# Tuning a nanobody against CcmI

The target is the C-type cytochrome biogenesis protein CcmI from Acidobacteriota, possibly a single domain of it.

Target sequence: MIAGLILAIAAFVYTFWPENSFASQRQKTRLDYLLERKEQLYENLRDLNFEYRAGKYPEEDYAAQRAVLESEAAQLLSEIDYLQQA

Starting nanobody, numbered sequentially rather than by an antibody scheme: QVQLQESGGGLVQPGGSLRLSCAASGRISSDDSMSWFRQAPGKEREFVATASWSGGGAFYADSVQGRFTVSRDNAKNTVYLQMNSLKPEDTAVYYCAIINIFSPPSGAPYWGQGTQVTVSS

This is the structural model for those sequences.
């Protein structure tokens, strides 16, 4: 879990990365990143659900962690939807 | 396929309250995540809140934390957004969205048609 958080933070730090001057190429790269992040979030949700059903989390902790991941997924999917329409 | 219908929008004065509902016509399970978004004229669609599959968990955008409460009634296939202490900045079309978080056929969200909330004196 800590390693996954470190990777997520590192990905956000890449917002300082110098852009190419081609907007369409940048948009495609952004979409690819979001699709990869989506798959990672879904894996994290499946793992959390499996651990909860195995009895490893109190209900309160599961509900809190799940809500956070679901909100990130919802926001990601909204941005993906926007980018795929452009 | 799930069909969503938002309701409960309207005109309200600053400081007032509204409760929005999002009713689903299809089967909704604990594997479905339900969220509220909003879009003001000329702005991008903004995340508002995510309802837990149970009444114990939720996540809110900073701009609405402490003022809005989201809840889910699985028996009625309905999610609610209780909006208190409304401000003119809350004026927007509010949308409900559902995603399947564990077994998505495509992973695409199902969007409702939206309900208008206007906060104005």
């Amino acid at each position: 879990m800590i390693a996954g958080l470190i990777l997520a933070i590192a990905a956000f730090v890449y917002t300082f990365w110098p852009e190419n001057s081609f907007a369409s190429q940048r948009q495609k790269t952004r979409l690819d990143y979001l699709l990869e992040r989506k798959e990672q979030l879904y894996e994290n949700l499946r793992d959390l659900n499996f651990e909860y059903r195995a009895g490893k989390y109190p209900e309160e902790d599961y509900a809190a962690q799940r809500a956070v991941l679901e909100s990130e997924a919802a926001q990601l999917l909204s941005e993906i939807d926007y980018l795929q329409q452009a | 396929q799930v069909q969503l219908q938002e309701s409960g929008g309207g005109l309200v004065q600053p400081g007032g309250s509204l409760r929005l509902s999002c009713a689903a016509s299809g089967r909704i399970s604990s594997d479905d995540s339900m969220s509220w978004f909003r879009q003001a004229p000329g702005k991008e669609r903004e995340f508002v809140a995510t309802a837990s599959w149970s009444g114990g968990g939720a996540f809110y955008a900073d701009s609405v934390q402490g003022r809005f409460t989201v809840s889910r009634d699985n028996a009625k296939n309905t999610v609610y957004l209780q909006m208190n202490s409304l401000k003119p900045e809350d004026t927007a079309v509010y949308y409900c969205a559902i995603i399947n978080i564990f077994s998505p056929p495509s992973g695409a969200p199902y969007w409702g048609q939206g309900t208008q909330v206007t906060v104005s004196s």

Every structure and change in binding described here is computed, not measured.

## D31I/D32S

With D31I/D32S, does the binder become less sticky toward the target? No, it is predicted to be about as sticky as the starting design, which we keep.

Both CDR1 aspartates only graze the target's R66, and D31 also brushes its R53. The new I31 finds no steady partner, and S32 remains peripheral. Hydrogen bonds from the binder's S30 and S33 disappear while its S52 gains one to the target's E70, so losses and gains may roughly cancel.

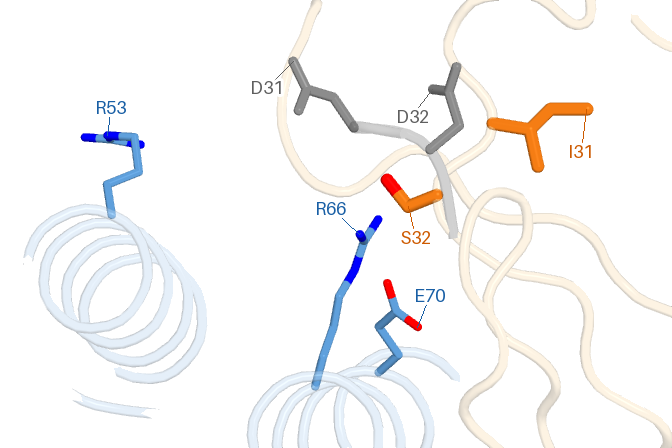
D31I/D32S near the target's R53, R66 and E70, with old side chains gray, new ones orange and target residues blue. Only one of the repeated predictions is pictured each time, with dashes for its possible hydrogen bonds; the text goes by what most predictions agree on, which may be fewer bonds.

## W53V/A108P

If we make W53V/A108P, do we lose affinity? No, predicted affinity stays about level, and the starting design remains.

In CDR2, W53 lies against the target's Y62 and R66. The smaller valine gives up that packing but forms a backbone hydrogen bond to the target's E70. In CDR3, P108 reaches the target's D81, where alanine had no lasting contact. This looks like an even trade.

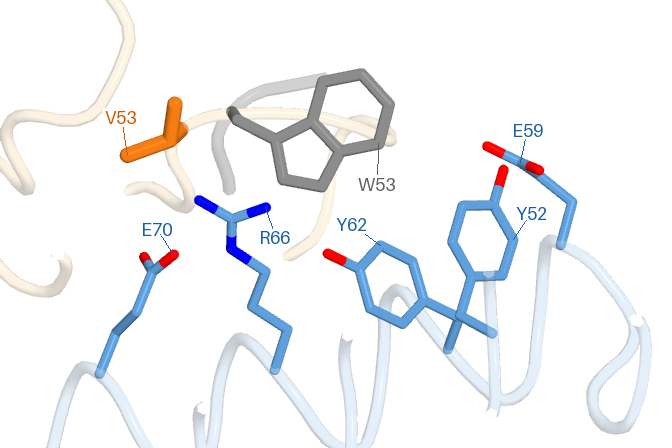
W53V with the target's Y52, E59, Y62, R66 and E70.

## A58I/F59R

Does the A58I/F59R variant lose affinity for the target? Yes, the predicted loss is large, and we discard the pair.

CDR2 position 58 hardly reaches the target's A67 with either side chain. Next door, F59 covers the target's A67, V68 and S71. Arginine keeps those contacts and adds a hydrogen bond to S71, but placing a charge on this mostly nonpolar patch may be costly. The binder's S33 also loses its hydrogen bond to the target's E70.

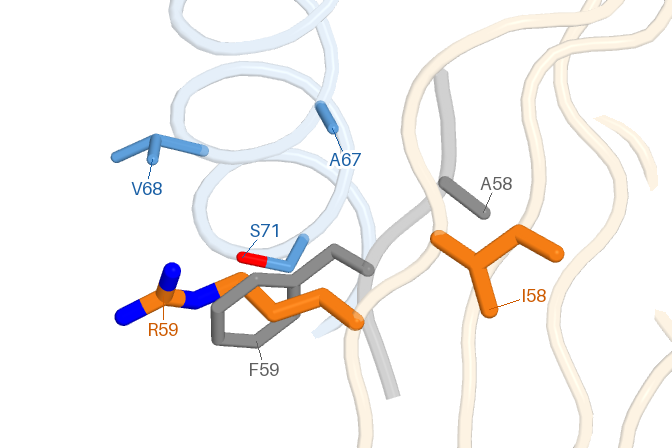
A58I/F59R beside the target's A67, V68 and S71.

## W53R/G107L

Is the binder less sticky with W53R/G107L? Yes, it is predicted to be less sticky than the starting design, so neither substitution stays.

Arginine at binder position 53 loses tryptophan's contact with the target's Y62 and sits close to its R66, where like charges may repel. In CDR3, glycine 107 skims the target's L77, and leucine here only brushes K38, L77 and I80, apparently offering little in return.

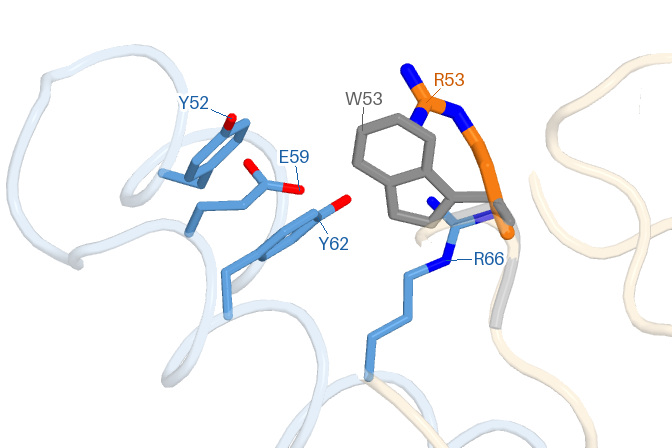
W53R with the target's Y52, E59, Y62 and R66.

## T50F/S52Y

If we make T50F/S52Y, does affinity fall? Yes, predicted affinity falls steeply, and the pair is dropped.

In CDR2, T50 fits against the target's E70 and S71, while S52 just reaches its A63. The variant cannot be placed on the target reliably, so its contacts are unknown. Two aromatic rings may be too bulky so close to the helix.

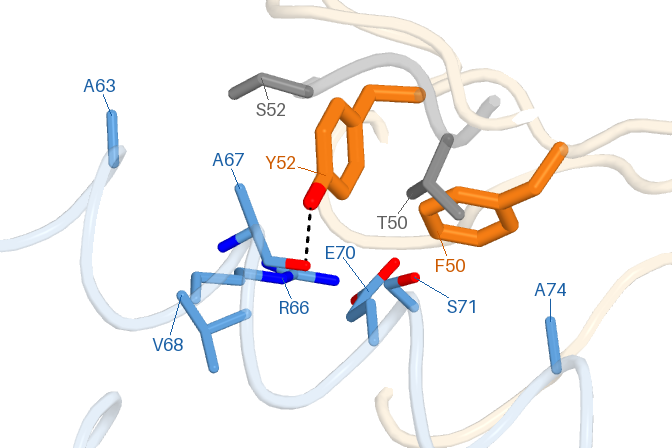
T50F/S52Y near the target's A63, R66, A67, V68, E70, S71 and A74.

## I101D/G107W

Does the I101D/G107W variant lose affinity? Yes, its predicted affinity is far lower, and we leave it behind.

I101 in CDR3 nestles among the target's L45, R66 and E70, whereas G107 makes only glancing contact. No trustworthy pose emerges for the variant. Aspartate would put a negative charge beside a leucine and a glutamate, though the large tryptophan could also be responsible.

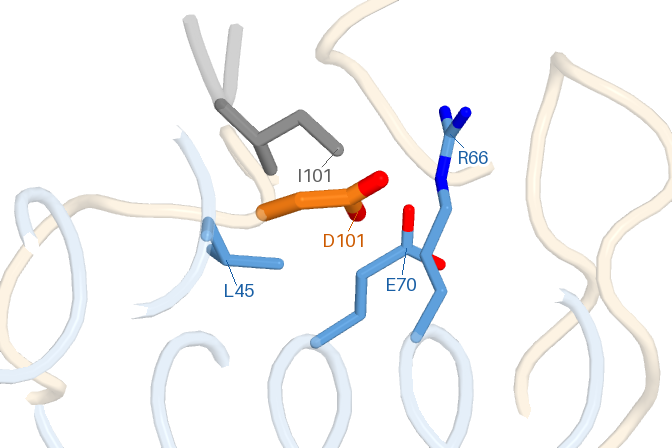
I101D, with the variant laid onto the earlier design's pose, beside the target's L45, R66 and E70.

## S35G/I99R

With S35G/I99R, does the binder become less sticky? Yes, much less sticky in the prediction, so the starting design stands.

S35 in CDR1 lightly touches the target's A74, and I99 in CDR3 rests on its A73 and L77. The variant's placement is uncertain. Arginine plausibly suits that greasy surface poorly, and glycine may loosen the binder's own structure.

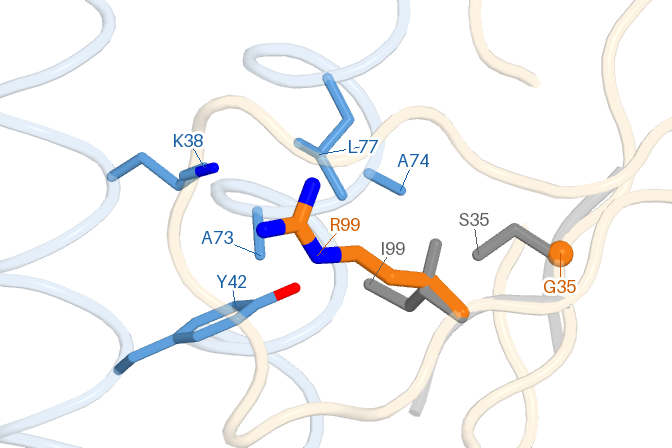
S35G/I99R, with the variant laid onto the earlier design's pose, near the target's K38, Y42, A73, A74 and L77.

## D31K/T50S

If we make D31K/T50S, do we lose affinity? Yes, predicted affinity drops sharply, and we keep neither substitution.

Again there is no dependable pose to inspect. Lysine would bring positive charge toward the target's R53 and R66, which D31 grazes. Serine removes a methyl group from T50, which sits against the target's E70 and S71. Either change could matter.

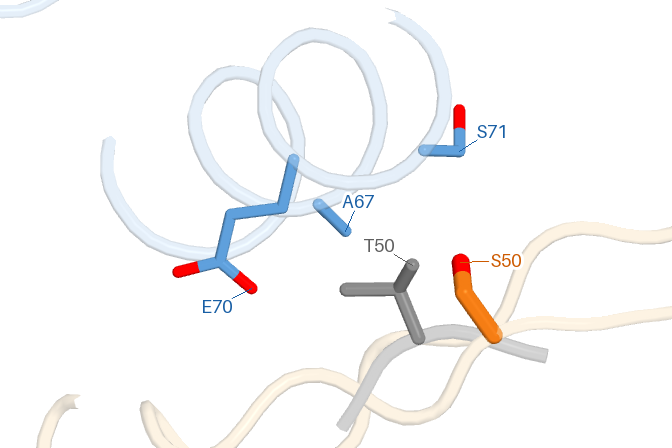
T50S beside the target's A67, E70 and S71.

## G57L/I101R

Does the G57L/I101R variant lose affinity for the target? Yes, it is predicted to bind more weakly, and it is set aside.

The binder adopts a different pose. Where I101 met the target's L45, R66 and E70, arginine forms a salt bridge with E51, hydrogen-bonds to N44 and Y57, and leans on L48 and L69. In CDR2, position 57 goes from no stable contact to brushing the target's R30. Attractive new bonds evidently need not make up for leaving the original fit.

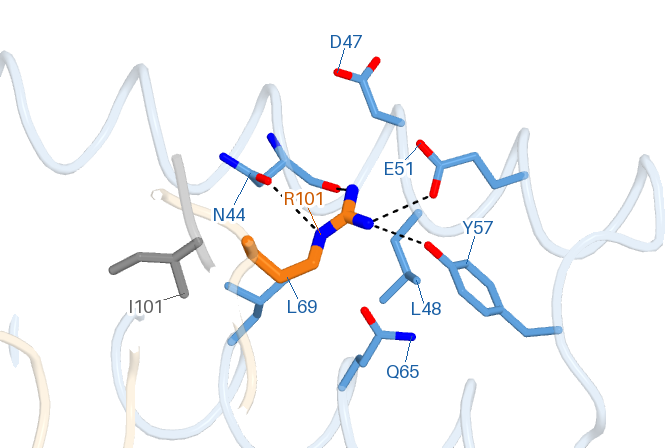
I101R, with the old binder laid onto the new pose, among the target's N44, D47, L48, E51, Y57, Q65 and L69.

## S33D/I101V

Is the S33D/I101V binder less sticky? Yes, it is expected to be far less sticky, so we stay with the starting design.

S33 in CDR1 hydrogen-bonds to the target's E70, and aspartate would set one acid against another. Valine shortens I101, possibly weakening its contact with the target's L45. Without a credible pose for the variant, both explanations remain guesses.

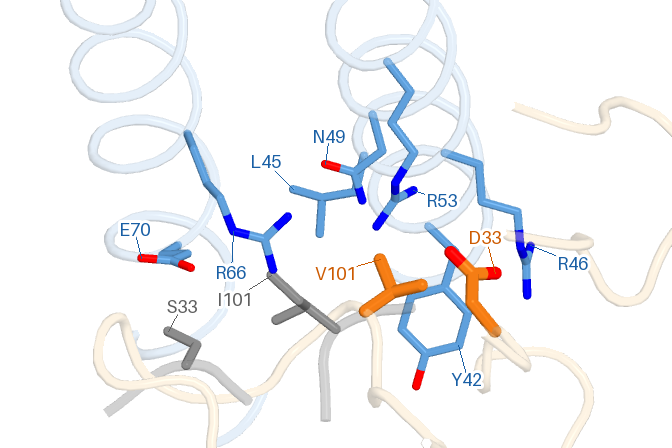
S33D/I101V near the target's Y42, L45, R46, N49, R53, R66 and E70.

## G107L/P109L

If we make G107L/P109L, do we lose affinity? No, predicted affinity rises, and this becomes the best design so far.

Where glycine hardly reached the target, L107 now settles against its K38, Y42 and L77. L109 keeps proline's contact with L77 and adds S78. Over in CDR1, D31 gains a salt bridge and a backbone hydrogen bond to the target's R66, as S30 loses its own bond there.

Covering more nonpolar surface probably helps. Yet the same L107 made only faint contact alongside W53R, so its fit seems to depend on the rest of the binder, perhaps on replacing the rigid proline nearby.

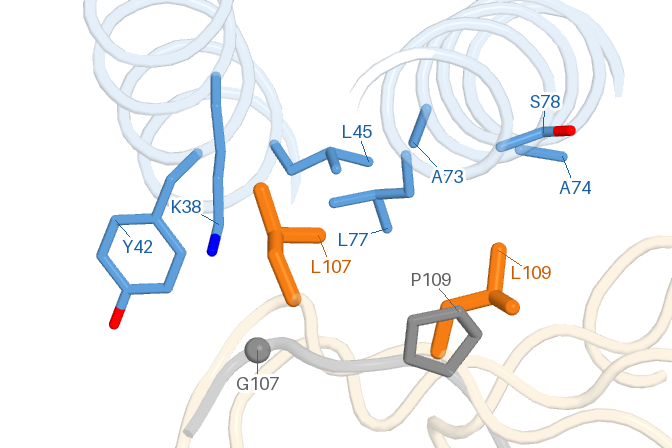
G107L/P109L with the target's K38, Y42, L45, A73, A74, L77 and S78.

## S106I/L107G

Does the S106I/L107G variant lose affinity? Yes, predicted affinity falls below that of the best design so far, so we keep G107L/P109L.

CDR3 position 106 rests on the target's Y42 as either serine or isoleucine. Returning 107 to glycine loses the target's K38 and leaves only faint contact with Y42 and L77. The binder's F102 also slips off Y42. This supports a role for L107, although S106I may contribute to the decline.

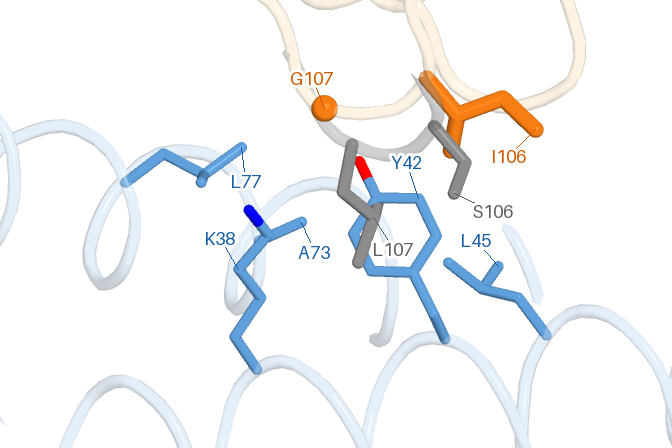
S106I/L107G near the target's K38, Y42, L45, A73 and L77.

## S54D/S106L

With S54D/S106L, does the binder become less sticky? No, it is modelled as about equally sticky, and the best design so far is unchanged.

S54 in CDR2 just touches the target's E59, so aspartate brings like charges together. L106 lies on the target's Y42, as serine did, but offers the ring more nonpolar surface. The effects may offset each other, or both may be small.

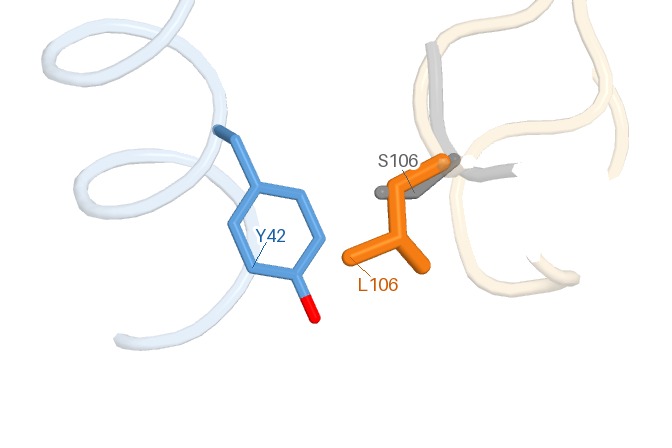
S106L beside the target's Y42.

## F59I/S106L

If we make F59I/S106L, does affinity fall? No, we gain predicted affinity, and both substitutions join G107L/P109L in the best design so far.

The binder's I59 meets the same target residues as phenylalanine did: A67, V68 and S71. L106 again rests on the target's Y42. Since the partners are unchanged, contacts alone do not explain the gain. Isoleucine may fit more snugly, or L106 may help once the acidic D54 is absent.

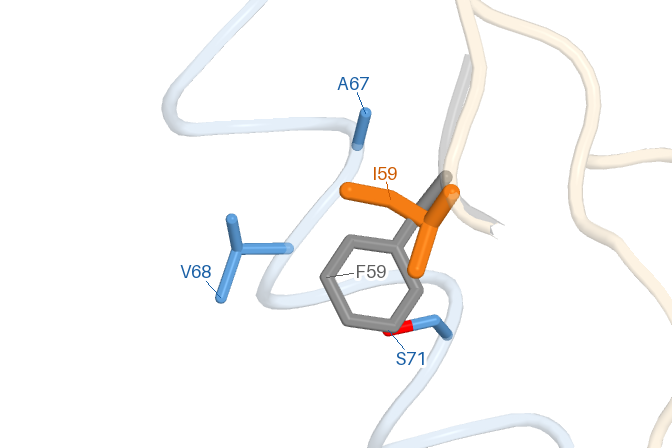
F59I against the target's A67, V68 and S71.

## D31A/L107K

Does the D31A/L107K variant lose affinity for the target? Yes, the computed loss is large, and we drop both substitutions.

In the best design so far, D31 forms salt bridges with the target's R53 and R66, while L107 lies among its K38, L41, Y42 and L77. The pose shifts, and neither replacement holds a steady contact. Alanine cannot pair with arginines, and lysine brings charge to a largely hydrophobic patch bordered by another lysine, so both may hurt.

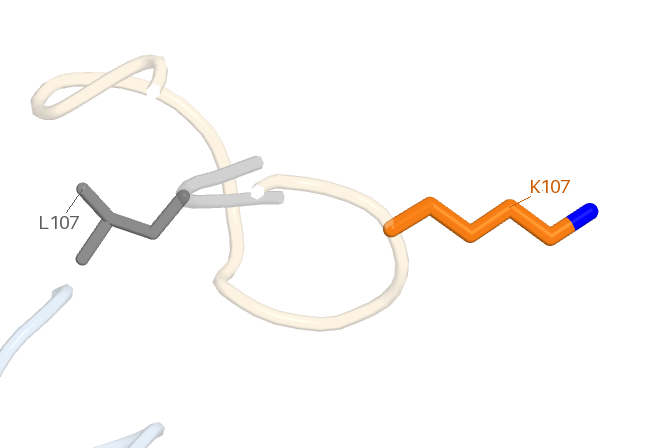
L107K, with the old binder laid onto the new pose and no target residue close enough to draw.

## S33P/I59L

Is the binder less sticky with S33P/I59L? Yes, it is predicted to be much less sticky, so the pair is not kept.

P33 still touches the target's E70 but has no hydroxyl to hydrogen-bond with it. L59 retains the target's V68 and S71 while losing A67, and the binder's W53 loses the target's Y52 and E59. The missing bond, a stiffer loop or leucine's different branching could each play a part.

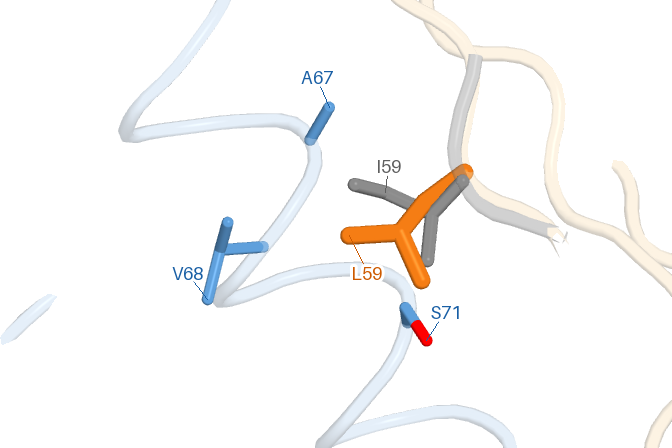
I59L beside the target's A67, V68 and S71.

## I59Y/L109Y

If we make I59Y/L109Y, do we lose affinity? Yes, predicted affinity falls a long way, and the best design so far stays in place.

The binder's Y59 keeps isoleucine's contacts with the target's A67, V68 and S71, and Y109 keeps L77 while adding S78. These contacts do not account for such a drop. The bulky rings may nudge the binder out of its fit, since its W53 loses the target's Y52 and its I101 loses E70.

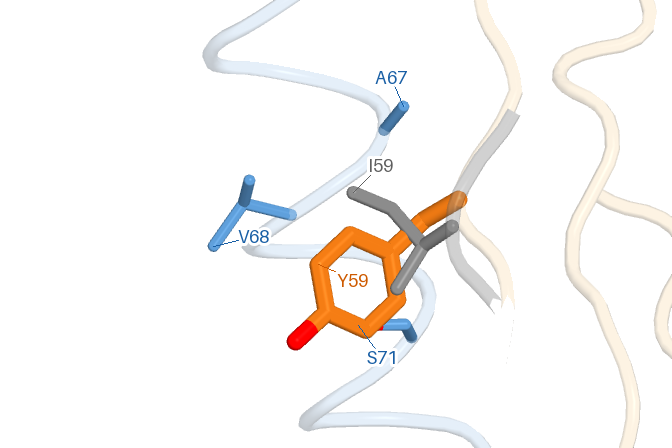
I59Y beside the target's A67, V68 and S71.

## The resulting design

The best design overall carries F59I/S106L/G107L/P109L. It has a confidently modelled interface and is predicted to bind far better than the starting nanobody.

Its sequence: QVQLQESGGGLVQPGGSLRLSCAASGRISSDDSMSWFRQAPGKEREFVATASWSGGGAIYADSVQGRFTVSRDNAKNTVYLQMNSLKPEDTAVYYCAIINIFSPPLLALYWGQGTQVTVSS

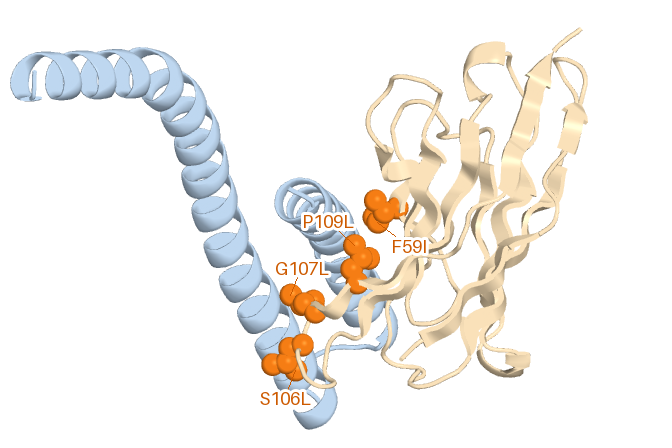
The whole final complex, with the target pale blue, the binder pale orange and side chains that differ from the start as orange spheres.

## What this target wants from a binder

Because substitutions came in pairs, preferences at single positions are inferences. The predictions favor a hydrophobic CDR3 spread across the target's helices. I99 covers the target's A73, A74 and L77, while I101 and F102 share its L45. Leucines at binder positions 106, 107 and 109 together cover the target's K38, L41, Y42 and L77.

In CDR2, the predictions favor isoleucine at 59 against the target's A67, V68 and S71, and a compact threonine at 50 against E70 and S71. W53 covers the target's Y52, E59, Y62 and R66, though valine is tolerated there alongside A108P. The framework's F37, F47 and W111 extend the interface along the target from S71 to D81.

CDR1 supplies the polar matches: serine at 33 for the target's E70, and aspartate at 31 for its R53 and R66. That aspartate seems dispensable in the starting design but forms salt bridges in the final one.

The predictions argue against charges at binder positions 59, 99, 101 and 107, positive side chains near the target's R66, and aspartate or proline at 33. They also disfavor paired aromatic substitutions at 50 and 52, or paired tyrosines at 59 and 109. Overall, they favor well-fitting aliphatic side chains on the target's nonpolar patches, with complementary polar groups kept beside them.